Substitutions in a nanobody against a plant phosducin domain-containing protein

The target, a phosducin domain-containing protein from land plants: MREATRVVRFGSVVPISGSDFVREVSQAPADVWVVVLLYKDGIQECGILLGCLEELARRYPATKFVKIISTDCIPNYPDRNLPTVLVYNNSAVKATYLGLHQFGLRKCTPEAVALALCQSDPVLT

The starting nanobody (VHH): EVQLVESGGGLVQAGESLRLSCAASGSAFALSSVGWYRQPPGKQREGVAAIDPDDSINYAESVKGRFAISKANAKNTVYLQMNSLRPEDTAVYYCKVRFAFQHYWGQGTQVTVSS

The site on the target spans helical residues (G18, F21, V22, D72, C73, R80, N81), strand residues (Y88, A92, V93, K94, T96, L98) and loop residues (I74, N76, Y77, P78, S91). Numbering runs sequentially along each chain, without an antibody scheme. All structures and outcomes here are computed predictions, untested by experiment.

Every substitution is in the nanobody. Each design is made from and compared with the parent, meaning the best design so far.

(1) S27T, in CDR1, is predicted to be harmful. The backbone of S27 hydrogen-bonds to target T96, whereas T27 only grazes target V93. Binder G26 and A28 pick up contacts with V93, while binder L31 loses T96 and F99 loses V93. Threonine's extra methyl may shift how the loop sits.

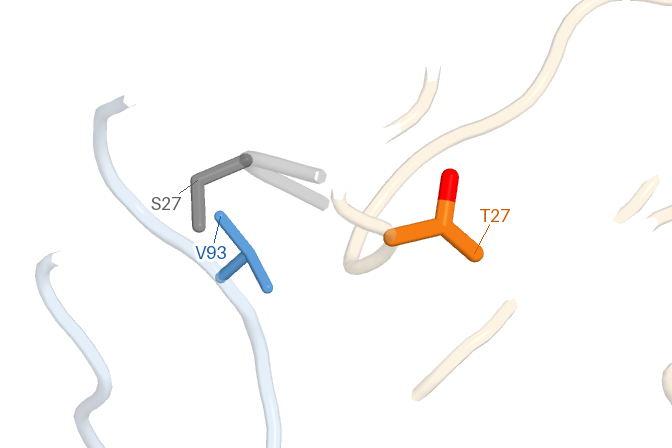
S27T near target V93, with the old binder overlaid on the new pose, the old side chain gray, the new one orange and target residues blue. Only one of the repeated predictions is pictured each time, with dashes for its possible hydrogen bonds; some don't hold up in repeat predictions, and the text doesn't count them.

(2) L31V, also in CDR1, is predicted to be harmless, with no real gain either. Leucine rests against target Y77, T96 and L98, and the shorter valine keeps Y77 and L98. A smaller hydrophobic group seems sufficient for this patch.

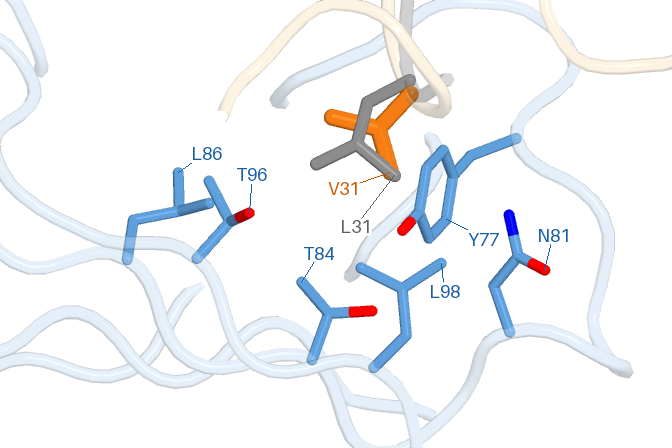
L31V with target Y77, T96, L98 and their neighbors.

(3) With S27A in CDR1 and R98N in CDR3, the design is expected to be a weaker binder. A27 loses the hydrogen bond to target T96, and N98 gives up arginine's marginal contact with target P75. The lost bond echoes design 1, but the two substitutions cannot be separated here.

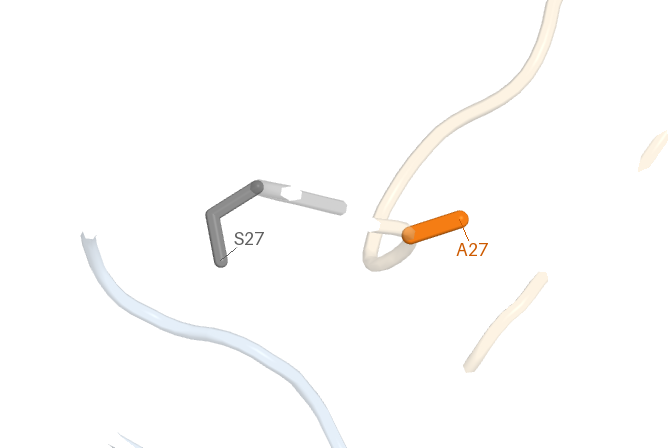
S27A, with the old binder overlaid on the new pose and no target residue close enough to draw.

(4) P53W in CDR2 plus F99W in CDR3 is predicted to be very harmful. In the parent, P53 lies against target I74, and F99 against target L86 and V93. The new design cannot be placed reliably on the target. Tryptophan may be too bulky at either position, or both.

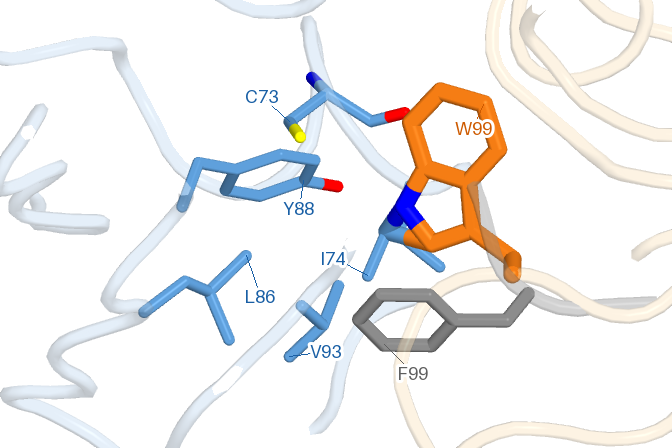
F99W with target I74, L86, Y88 and V93.

(5) F99L alone gives what is expected to be a stronger binder, and it becomes the parent. Leucine keeps target V93 and lets go of L86. The backbone of binder framework residue E1 now hydrogen-bonds to that of V93, and binder L31 reaches target T84. A smaller hydrophobic side chain may let the nanobody settle better against the strand.

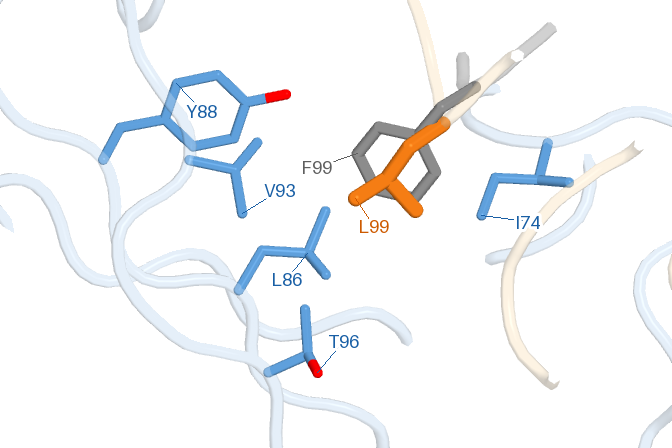
F99L with target L86, Y88, V93 and T96.

(6) L99D is predicted to be highly harmful. Where leucine leaned on target V93, aspartate leaves the complex without a dependable pose. The two are similar in size, so the likely problem is burying a charge against a nonpolar surface.

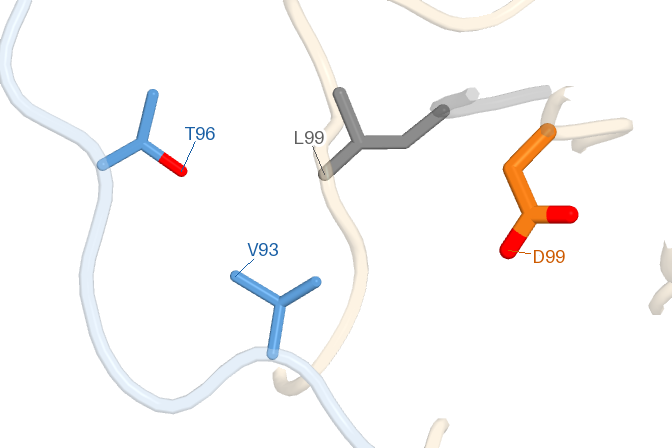
L99D with target V93 and T96.

(7) L31V together with D54S in CDR2 is predicted to be helpful, and both carry forward. V31 keeps target Y77 and L98 but drops T84 and T96, while binder S27 regains its bond to T96. Like the aspartate before it, S54 only skims target N76, P78 and R80. The neutral result for L31V in design 2 hints at D54S, but that was a different parent, and the contacts at 54 offer no explanation.

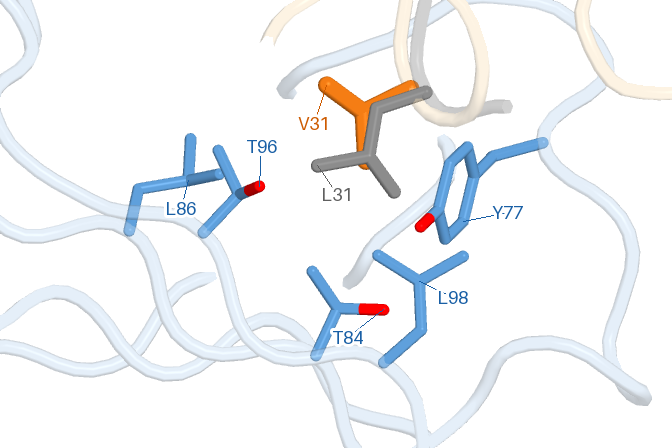
L31V with target Y77, T84, T96 and L98.

(8) F101L, in CDR3, is expected to make a much weaker binder. Phenylalanine nestles among target G18, F21, V22 and C73. Leucine loses V22, and the bond from binder E1 to target V93 also disappears. Glycine's lack of a side chain leaves room beside F21, which a broad, flat ring probably fills better.

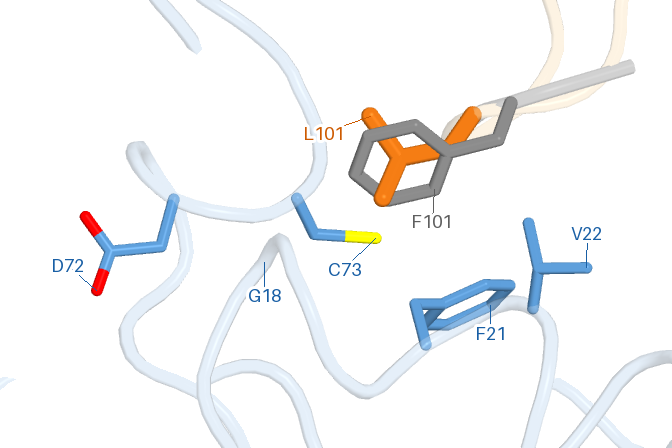
F101L with target G18, F21, V22 and C73.

(9) Combining S27A and F101N is predicted to be harmful. A27 loses target T96, and the small, polar N101 merely brushes target G18 and C73. The interface rearranges: binder G26, V31 and Q102 gain target V93, L86 and V22 respectively, while binder E1 and L99 lose V93, and V31 loses target L98. These new contacts might be why the drop is smaller than for F101L.

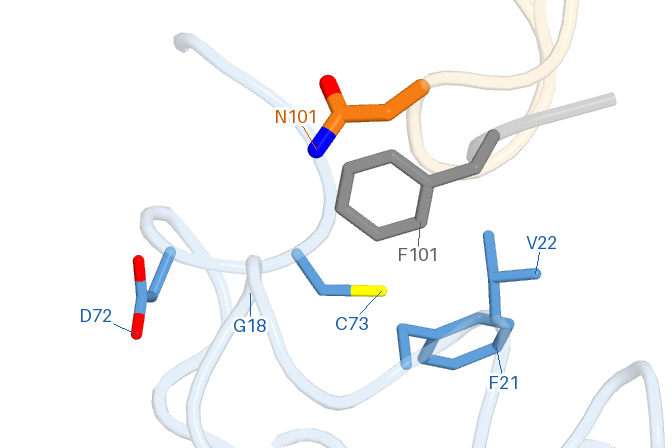
F101N with target G18, F21, V22 and C73.

(10) For Q102L, in CDR3, the expectation is a weaker binder. Glutamine lies against target Y88 and hydrogen-bonds to both Y88 and the backbone of target S91. Leucine keeps the packing but cannot make those bonds, and a new one from binder D52 to target N76 apparently does not compensate.

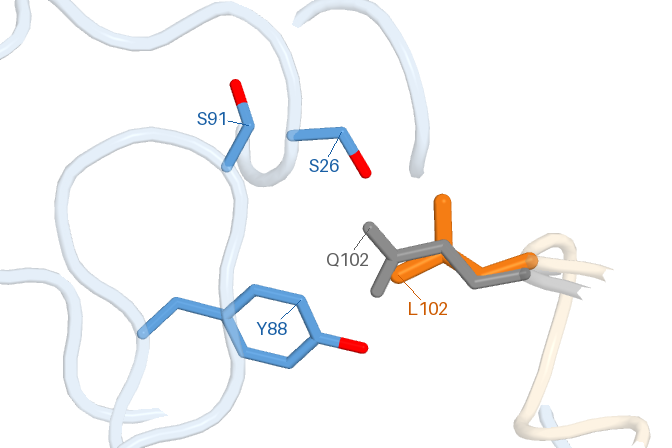
Q102L with target S26, Y88 and S91.

(11) The pair P53F and R98L is predicted to be very harmful. In this parent, P53 rests on target Y77 and R98 hardly reaches target P75; the new design has no trustworthy pose. As in design 4, a large ring at 53 may crowd the target loop, though neither design tests it alone.

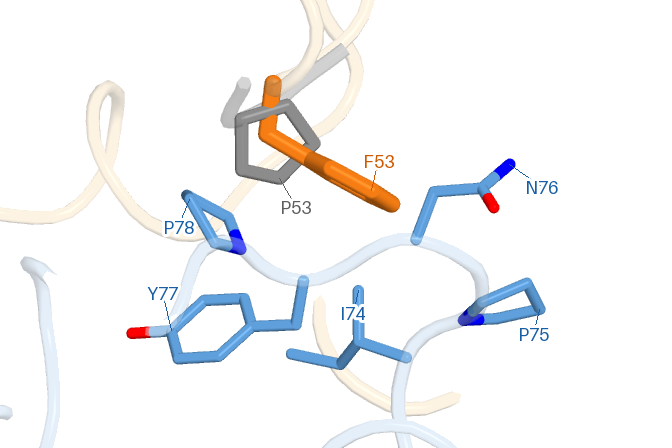
P53F with the target loop from I74 to P78.

(12) S27K with F101L is expected to be a far weaker binder. K27 preserves the backbone bond to target T96 and adds packing against target K94. However, L101 holds only target G18, and binder E1 loses target V93. F101L was already very costly alone, so this says little about lysine.

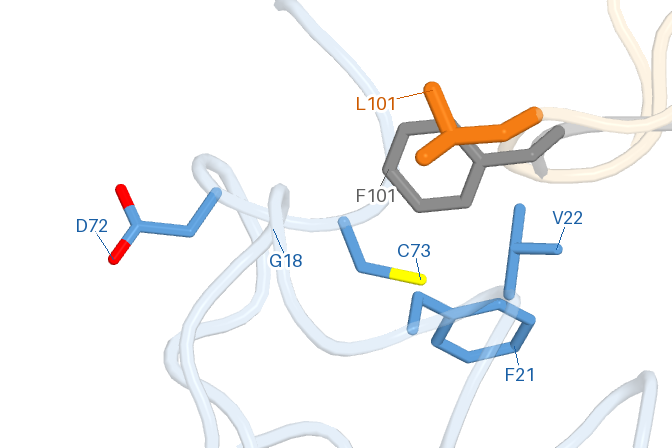
F101L with target G18, F21, V22, D72 and C73.

(13) A30M in CDR1, paired with F101L, is predicted to be severely harmful. M30 packs against target L98, which alanine only grazed, but L101 is left with glancing contacts to target G18, V22 and C73. The added CDR1 packing does not appear to offset the missing ring.

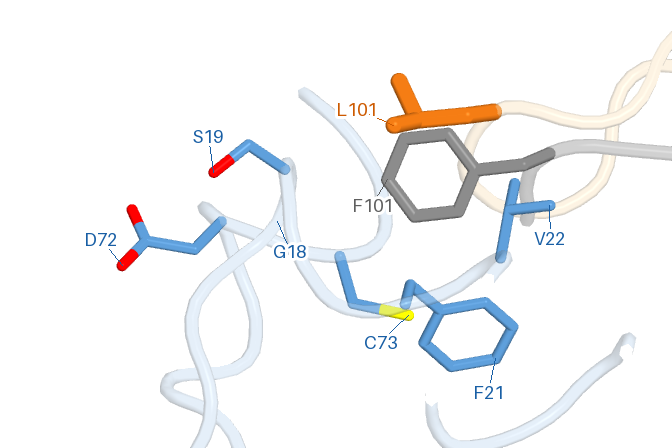
F101L with target G18, S19, F21, V22 and C73.

(14) Substituting F101M and Q102N yields a design expected to be a weaker binder. Methionine retains target F21 and V22 but not G18 or C73. Asparagine reproduces glutamine's contacts with target Y88 and S91, including both hydrogen bonds. That makes 101 the likelier source of the loss.

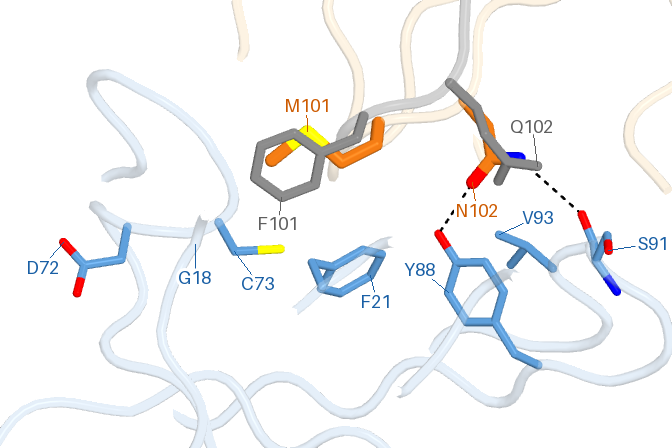
F101M and Q102N with target G18, F21, C73, Y88 and S91.

(15) V31P plus R98T is expected to produce a stronger binder, and this becomes the parent. P31 keeps target Y77 and L98 and adds T96, while T98 has no lasting contact in place of arginine's faint one with target P75. Proline's compact ring may suit the patch and stiffen CDR1, but R98T could also contribute indirectly.

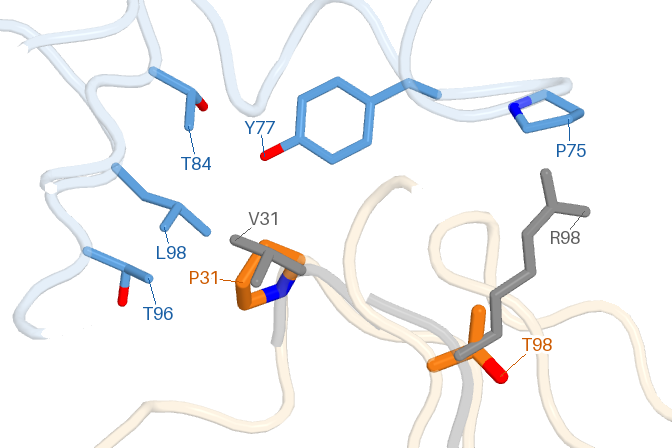
V31P and R98T with target P75, Y77, T96 and L98.

(16) A28L in CDR1 with Q102Y is predicted to be very harmful. L28 gains little over alanine, only skirting target V93 and T96. Y102 packs against target S26 and Y88 and hydrogen-bonds to S26, but loses glutamine's bond to the target S91 backbone. Design 10 lost that bond too, though A28L may share the blame here.

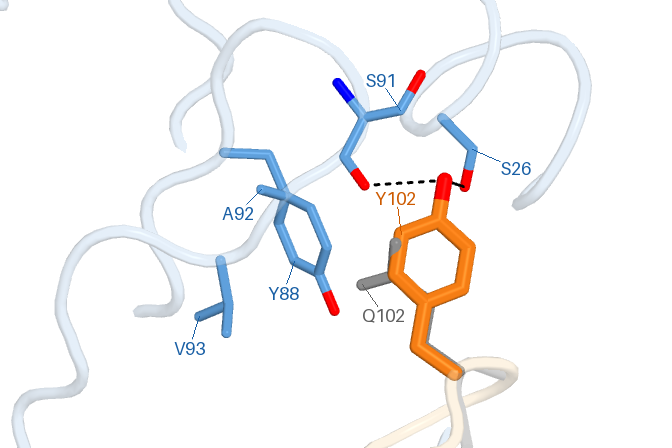
Q102Y with target S26, Y88 and S91.

(17) Together, A30G and P53A are predicted to be harmful. G30 loses a faint contact with target N81 and still grazes target L98, while A53 stays on target Y77. Such small contact changes hardly explain the result; both substitutions may make their loops more flexible.

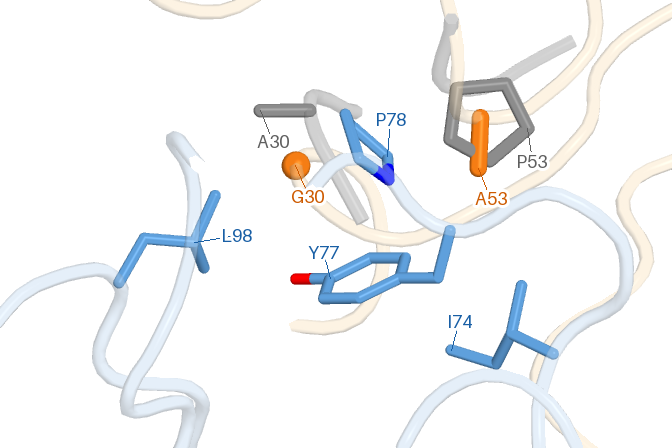
P53A and A30G with target I74, Y77, P78 and L98.

The best overall is design 15, which differs from the start by L31P, D54S, R98T and F99L. It is expected to be a much stronger binder than the starting nanobody, with moderate confidence in the modelled interface.

Its sequence: EVQLVESGGGLVQAGESLRLSCAASGSAFAPSSVGWYRQPPGKQREGVAAIDPSDSINYAESVKGRFAISKANAKNTVYLQMNSLRPEDTAVYYCKVTLAFQHYWGQGTQVTVSS

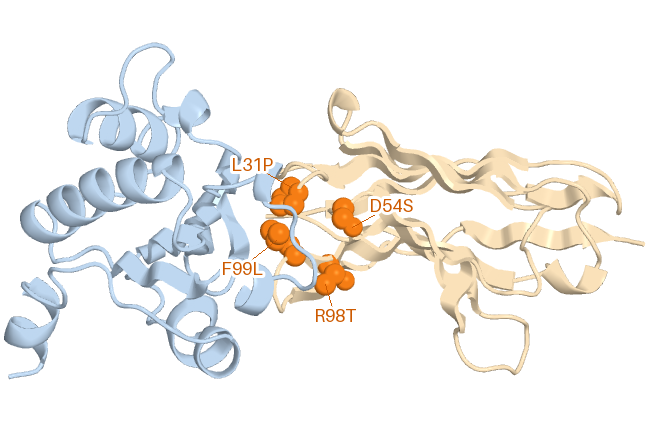
The final complex, with the target pale blue, the binder pale orange and the side chains that differ from the start as orange spheres.

The predictions favor a binder that covers three hydrophobic patches, with polar contacts alongside. In CDR3, they favor phenylalanine at 101 against target G18, F21 and C73, with binder A100 also on F21. They favor leucine at 99 against target V93, and an amide at 102 that can reach the target S91 backbone. In CDR1, position 31 suits a compact nonpolar side chain against target Y77 and L98, with proline in the best design.

Binder P53 also rests on target Y77. Binder D55 forms a salt bridge to target R80, and binder E1 bonds to the V93 backbone, though neither D55 nor E1 was varied. S54 and T98 arrived with other substitutions, so their own value is uncertain.

The predictions argue most clearly against aspartate at 99, giving up the ring at 101, leucine at 102 and threonine at 27. Large aromatics at 53 or 102, alanine at 27 and more flexible residues at 30 and 53 also look unfavorable, but the evidence for those comes only from paired substitutions.